A phenylalanine sits in a loop near the end of our target, offering an aromatic ring beside a site otherwise built largely from helices. The target is the nucleoid-associated protein CHAB381_0200 from Campylobacter hominis, and its partner is a three-helix minibinder of 63 residues.

Here is the target: MFEGFDLSKMNEMLGDLQKKAQQMENENANREFSVKSGAGMVEIKISGKGEVLDVSIDDSLMSDKDSLQILLISAINDAVKLIDNEKKNLAAKMLGDIGNLGGFGCEK

And here is the starting binder: SLMESLKRLTFAEIFKKLAEIIRRVFKRELKKVEDKLDKKELKRSMDGFVGNAEAIAEQFANF

Predicted starting complex, target first:
């Protein structure tokens, strides 16, 4: 009667997916990434959860406020993009792992 | 095609999309069920699944 649509199995897989996703997010929080602007005169280190860990600014920029602002904006924007992409990469990895689990069989 | 529709999504977006997909499949499966008790039971189970998936999506929306 519900053979192509097994809700008990689907709820079990949903729980497994939630646990896998939580595990991947916890592991991702320990990852560090670096973005640079101005040939490295500005460098931002950021964690996988989006926490800024360090900002490095070349001394030559301390007397050039306009250049410092431009390079900071560039590095910060790149860091935001990097984190957004990493969140999507984590989810894609989870989906790839699900291919080995048979997915949701009720639709197909 | 399920995998294709989940492409380039965050965890939060994936669980929200799963809830949406199951809601659509649910409407079709309800039409196939003739017994009123089985239909009521199926509706309850599907509402539970959708609710759980949406709660998980909210969990990851802050990550």
């Amino acid at each position: 009667m519900f053979e192509g649509f097994d809700l008990s199995k689907m709820n079990e897989m949903l729980g497994d997916l939630q646990k896998k996703a939580q595990q991947m997010e916890n592991e991702n929080a320990n990852r560090e990434f670096s973005v640079k602007s101005g040939a490295g005169m500005v460098e931002i280190k950021i964690s996988g959860k989006g926490e800024v860990l360090d900002v490095s600014i070349d001394d030559s920029l301390m007397s050039d406020k306009d250049s410092l602002q431009i390079l900071l904006i560039s590095a910060i924007n790149d860091a935001v993009k990097l984190i957004d992409n990493e969140k999507k990469n984590l989810a894609a990895k989870m989906l790839g792992d699900i291919g080995n689990l048979g997915g949701f069989g009720c639709e197909k | 095609s399920l995998m294709e529709s989940l492409k380039r999504l965050t965890f939060a977006e994936i669980f929200k999309k799963l809830a949406e997909i199951i809601r659509r499949v649910f409407k079709r499966e309800l039409k196939k069920v003739e017994d009123k008790l089985d239909k009521k039971e199926l509706k309850r189970s599907m509402d539970g699944f959708v609710g759980n998936a949406e709660a998980i999506a909210e969990q990851f929306a802050n990550f």

That ring is the target's Phe104. We compare each variant with the working design, the best binder so far. Every structure and binding effect here comes from computation and would still need testing at the bench.

## Position 15

Our first note, on Phe15 to Trp: predicted binding goes down sharply. In the binder's second helix, Phe15 rests against target Leu14, Leu17 and Gln18. With tryptophan, the binder cannot be placed reliably, which suggests that the double ring is too big for this spot.

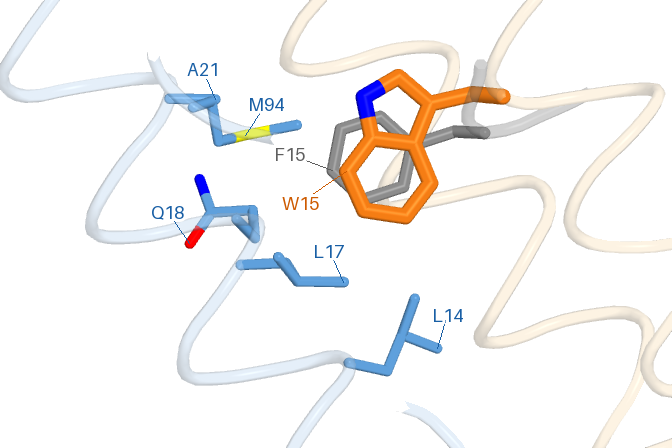
Phe15 to Trp is overlaid on the earlier pose near target Leu14, Leu17 and Gln18, with the old side chain gray, the new one orange and target residues blue. Here and below, any dashes link polar atoms that lie close in one sampled model; the text follows the consensus of the predictions, so the two can differ.

## Positions 22 and 25

If Ile22 to Arg and Val25 to Asn are engineered into this binder, the target should find it a far looser partner, by prediction. The original residues cover target Met10 and Phe5 respectively, and the variant has no dependable binding mode. Polar groups probably suit this greasy patch poorly, though we cannot separate the two substitutions.

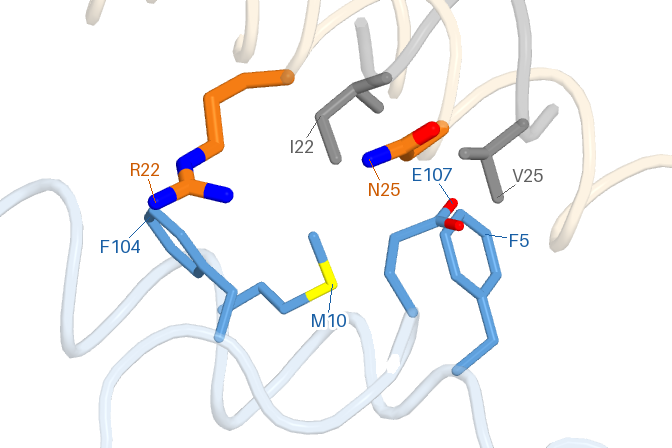
Ile22 to Arg and Val25 to Asn are overlaid on the earlier pose near target Phe5, Met10 and Phe104.

## Position 21

Ile21 to His makes the modelled binder hold the target better. Ile21 has no lasting contact, while histidine just grazes target Phe104 and Cys106. Elsewhere, binder Met3 gains target Asn100, and binder Phe26 gains target Met10, so the benefit may be indirect. His21 joins the working design.

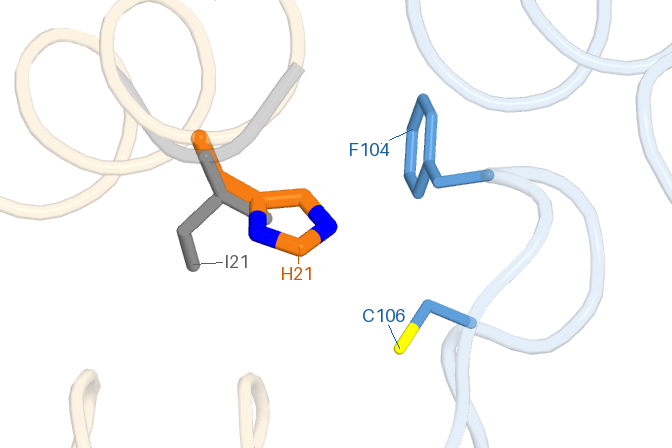
Ile21 to His appears beside target Phe104 and Cys106.

## Positions 18 and 46

The bottom line on Leu18 to Tyr with Met46 to Val is poorer predicted binding. Tyr18 keeps leucine's contact with target Phe104 and adds a hydrogen bond to its backbone, while position 46 trades target Phe5 for Leu7. But binder Leu2, Met3 and Ile14 lose target Leu101, Leu95 and Met94 respectively. That lost packing may outweigh the new bond.

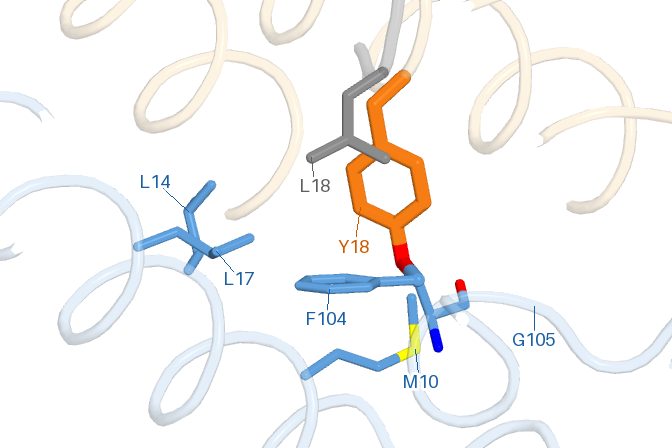
Leu18 to Tyr is shown with target Leu14, Leu17 and Phe104.

## Position 46

Predicted affinity for the Met46 to His variant goes down steeply. Methionine, in the third helix, lies against target Phe5, and with histidine no convincing complex emerges. A rigid, polar ring may fit badly among these nonpolar neighbours.

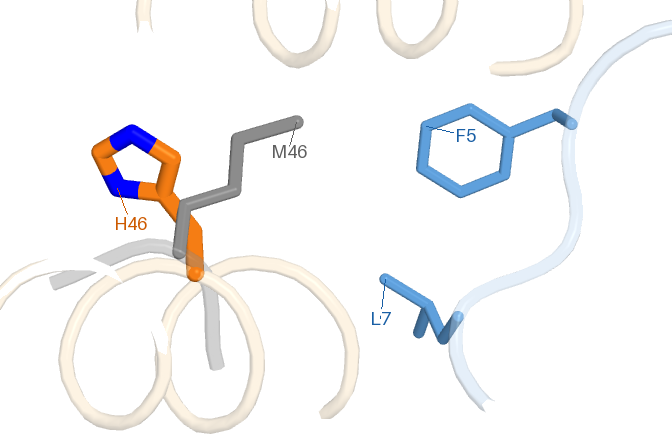
Met46 to His is shown near target Phe5 and Leu7.

## Position 49

The computed call for Phe49 to Trp is essentially no change. Both rings contact target Met10, Asn11, Leu14 and Phe104, and tryptophan adds a hydrogen bond to the Met10 backbone. There seems to be room for a larger aromatic here, but no reward, so Phe49 stays.

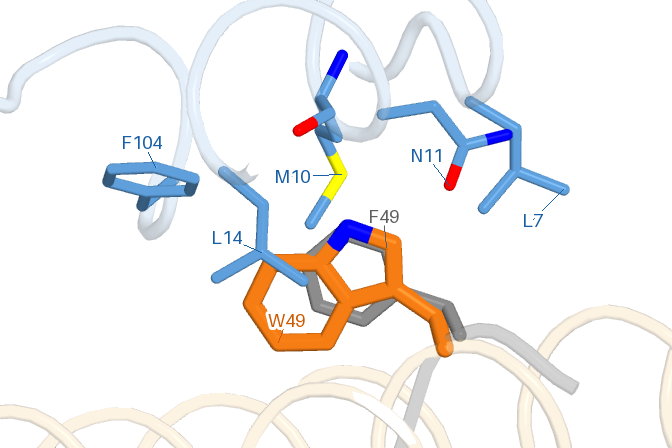
Phe49 to Trp sits among target Met10, Asn11, Leu14 and Phe104.

## Position 25

A note on Val25 to Glu: predicted binding stays put. Glutamate leans on target Phe5 as valine does, perhaps through its methylene groups. Binder Ser45 gains target Leu7, while binder Phe26 loses target Met10. We keep valine, but this tolerance hints that Arg22 is the bigger problem in the earlier pair.

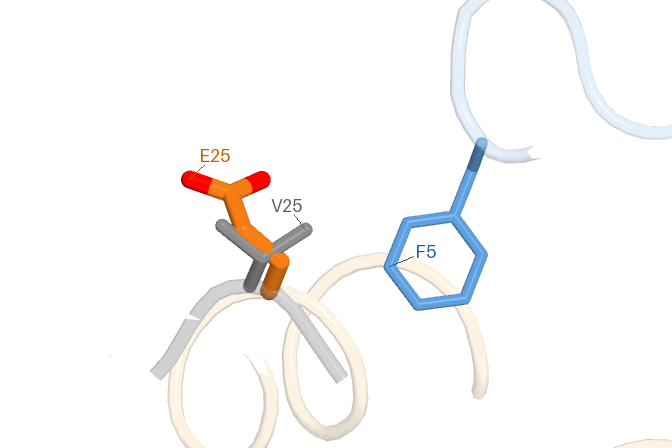
Val25 to Glu appears beside target Phe5.

## Position 4

Put Glu4 to Tyr into the binder, and the target is expected to find it much the same partner. Neither residue at this first-helix position keeps in contact with the target, so the ring apparently has nothing to bury itself against. Glu4 stays.

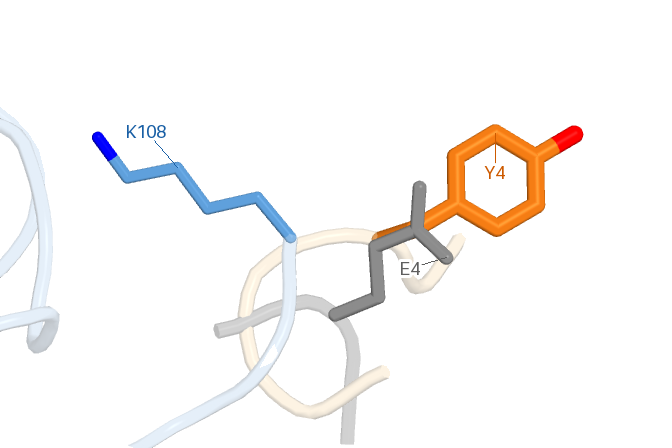
Glu4 to Tyr is shown with target Lys108.

## Position 59

Gln59 to Thr makes predicted binding far worse. Glutamine hydrogen-bonds to target Gln18 and Gln22, and with threonine the binder's placement becomes uncertain. Threonine is polar too, but probably too short to reach those partners, and its branching is less comfortable in a helix.

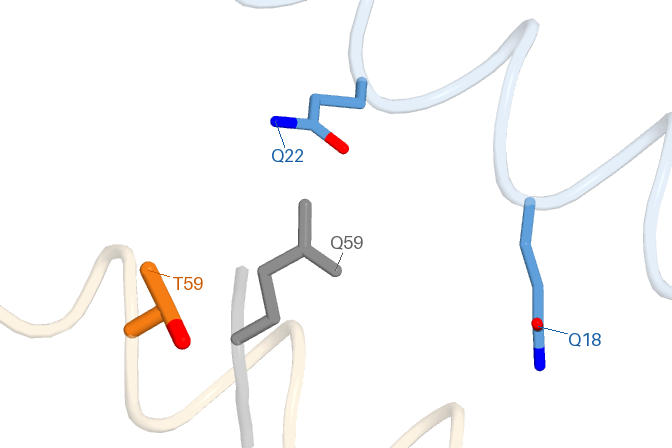
Gln59 to Thr is shown with target Gln18 and Gln22.

## Positions 11 and 60

For Phe11 to Pro with Phe60 to Leu, the bottom line is much poorer computed binding. Phe11 spans target Ala21, Met24, Leu90, Ala91 and Met94, and Phe60 covers target Ala21, Gln22 and Glu25. The variant yields no trustworthy complex. Both rings are gone and proline may disturb the helix, so either substitution could be responsible.

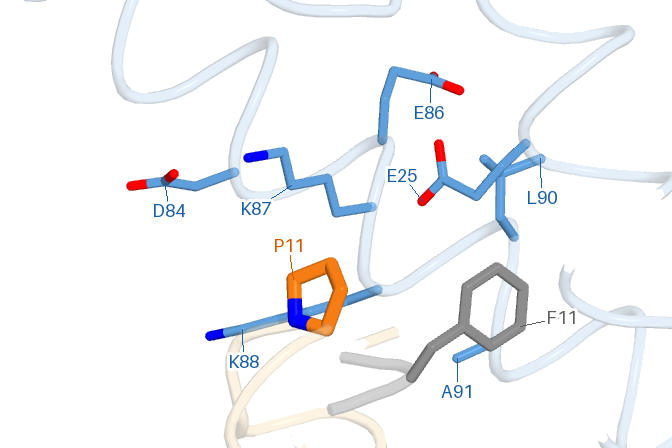
Phe11 to Pro is overlaid on the earlier pose near target Glu25, Leu90 and Ala91.

## Positions 1 and 15

Predicted affinity with Ser1 to Glu and Phe15 to Ile drops a long way. Position 1 loses only a faint touch on target Lys108. Phe15 reaches target Leu14, Leu17, Gln18 and Ala21, whereas isoleucine keeps just Leu14. The binder also loses packing on target Asn100 and Leu101, while gaining some on Phe2, Phe5 and Leu7. The missing ring is the likelier cause, though it is not isolated here.

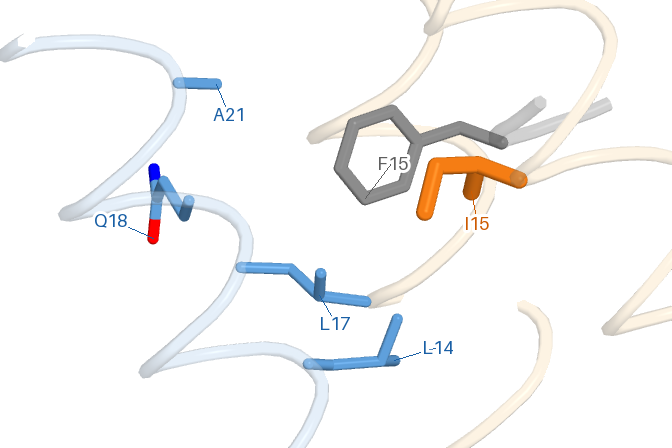
Phe15 to Ile is shown with target Leu14, Leu17, Gln18 and Ala21.

## Position 63

The modelled call for Phe63 to Trp is no real change. The binder's last residue rests on target Glu25 and hydrogen-bonds through its backbone to target Lys87. Tryptophan keeps both, adding a hydrogen bond to Glu25 and packing against target Lys87 and Leu90. Contacts at a chain end may count for little, and we leave this substitution behind.

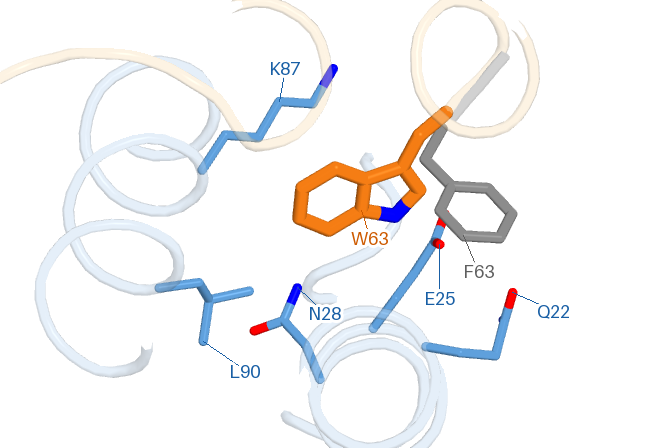
Phe63 to Trp appears with target Glu25, Lys87 and Leu90.

## Positions 14 and 63

A note on Ile14 to Val with Phe63 to Asn: predicted binding goes up. Ile14 meets target Ala91, Met94 and Leu95, while valine retains only Leu95. Asn63 gives up the contacts with target Glu25 and Lys87, and binder Val25 loses target Phe5. These contacts do not explain the gain. Both substitutions enter the working design.

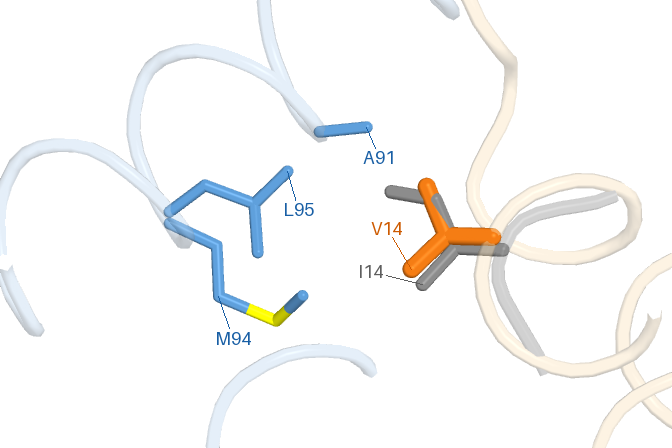
Ile14 to Val is shown with target Ala91, Met94 and Leu95.

## Position 35

With Asp35 to Ser built in, the target is predicted to meet an unchanged partner. This binder loop position stays off the interface with either side chain. Binder Met46 picks up target Leu7 without evident benefit, and Asp35 remains.

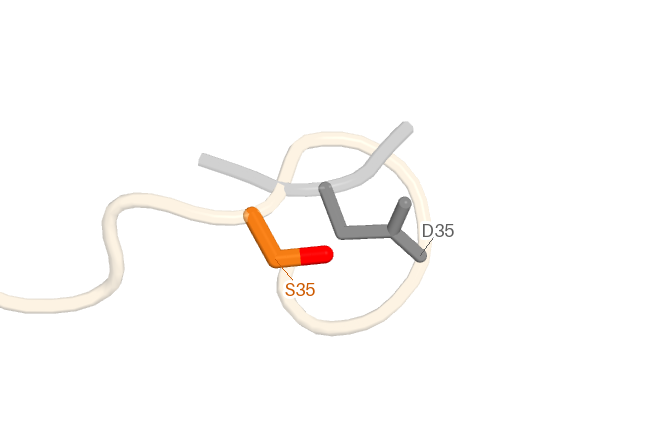
Asp35 to Ser is shown with no target residue close enough to draw.

## Position 18

Leu18 to Ser makes the binder far worse at its predicted task. Leucine lies against target Phe104. With serine the binder shifts, and position 18 meets target Leu17 and Ile98 instead. Binder Val14 and Phe15 gain contacts, but the first helix loses packing on target Leu95 and Leu101. Leucine's size and shape may help keep the binder seated.

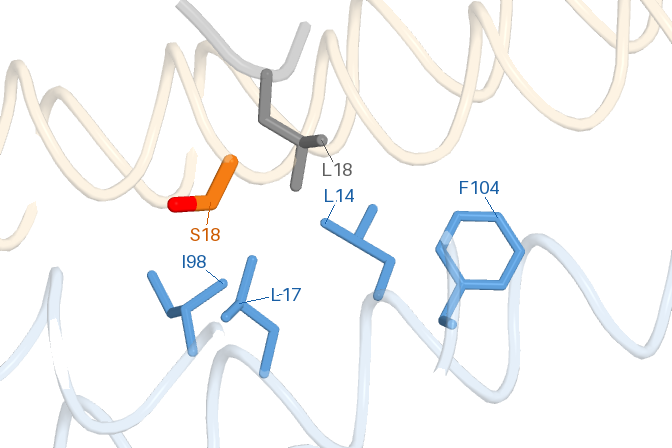
Leu18 to Ser is shown with target Leu17, Ile98 and Phe104.

## Positions 42 and 49

The bottom line on Leu42 to Pro with Phe49 to Gln is a large loss of predicted binding. Leu42 covers target Phe2, and Phe49 covers target Met10, Asn11, Leu14 and Phe104. The variant finds no reliable seat. Proline may break the third helix, glutamine may be a poor substitute for an aromatic face, or both.

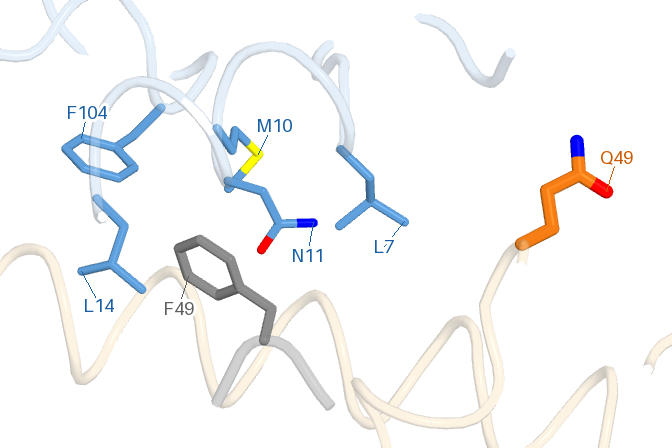
Phe49 to Gln is overlaid on the earlier pose near target Met10, Asn11, Leu14 and Phe104.

## Position 48

Predicted affinity for the Gly48 to Glu variant stays about the same. Neither residue makes a steady contact with the target. Glutamate generally favors helices more than glycine does, but no advantage shows here, so Gly48 stays.

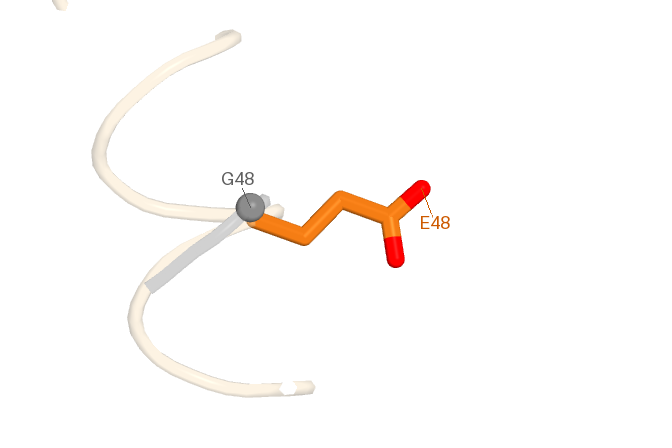
Gly48 to Glu is shown without any target residue in drawing range.

## Positions 8 and 22

The computed call for Arg8 to Gly with Ile22 to Phe is a gain. Position 8 only brushes target Lys88 either way. Ile22 meets target Met10 alone, whereas phenylalanine also reaches target Phe5 and Phe104. Binder Val25 regains target Phe5, binder Met46 moves from that ring to target Phe2, and binder Asn52 hydrogen-bonds to target Asn11. A ring linking both ends of the target is a plausible explanation, although Gly8 may contribute. We carry both forward.

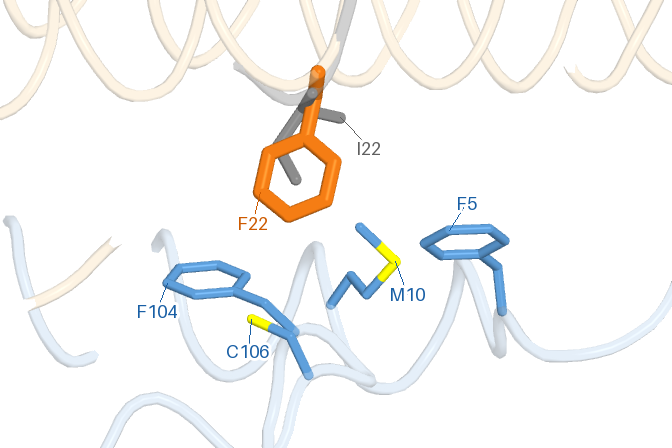
Ile22 to Phe sits among target Phe5, Met10 and Phe104.

## Positions 45 and 46

A note on Ser45 to Glu with Met46 to Ala: modelled binding holds steady. Position 45 still skims target Leu7, and alanine keeps methionine's contact with target Phe2. Binder Leu30 and Leu42 gain target Phe2 and Met1 respectively, perhaps making up for the smaller side chain. The working design is unchanged.

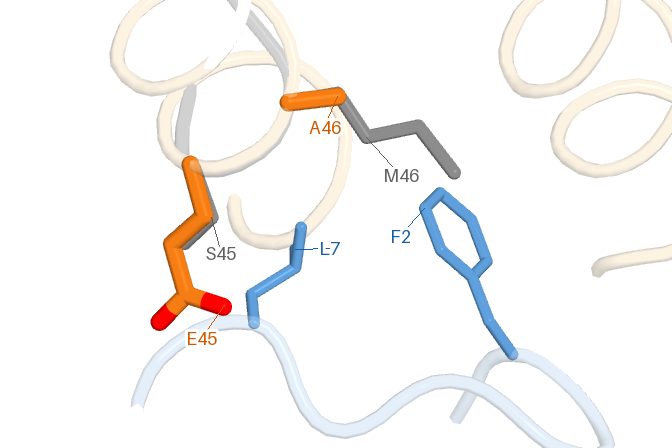
Met46 to Ala and Ser45 to Glu appear with target Phe2 and Leu7.

## What the target wants

The best design overall carries Arg8 to Gly, Ile14 to Val, Ile21 to His, Ile22 to Phe and Phe63 to Asn. It is predicted to bind far better than the start, with a confidently modelled interface.

Here is its sequence: SLMESLKGLTFAEVFKKLAEHFRRVFKRELKKVEDKLDKKELKRSMDGFVGNAEAIAEQFANN

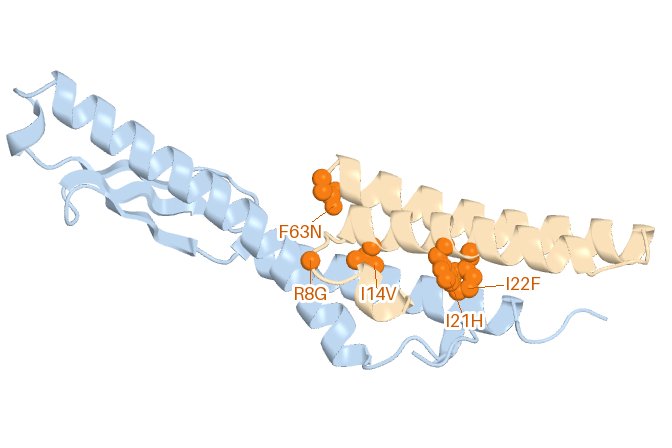
The whole final complex shows the target in pale blue and the binder in pale orange, with side chains that differ from the start as orange spheres.

The predictions favor a broad hydrophobic face rich in aromatic rings. Binder Phe11 bridges the target's helices around Met24 and Leu90, Phe15 sits on target Leu14, Leu17 and Ala21, and Phe60 covers target Ala21, Gln22 and Glu25. Binder Leu18, Phe22 and Phe49 gather around target Phe104, and histidine is preferred to isoleucine at neighbouring position 21. The binder's Leu2, Met3 and Leu6 cover target Leu95 and Leu101, packing that erodes in several poorer variants.

Size appears to matter position by position. Position 15 does best with phenylalanine and 18 with leucine, while 49 also accepts tryptophan. Position 46 tolerates alanine in the final setting, yet fares badly with histidine in an earlier one. Among polar contacts, the predictions favor a glutamine at 59 long enough to reach target Gln18 and Gln22. The final model also bonds binder Asn52 to target Asn11 and binder Asn63 to target Glu25.

The predictions argue against polar residues in the central hydrophobic patch and, less directly, against proline in the interface helices. They show little to gain at positions 4, 35 and 48, which lie off the interface, and an extra hydrogen bond alone is no promise of better predicted binding.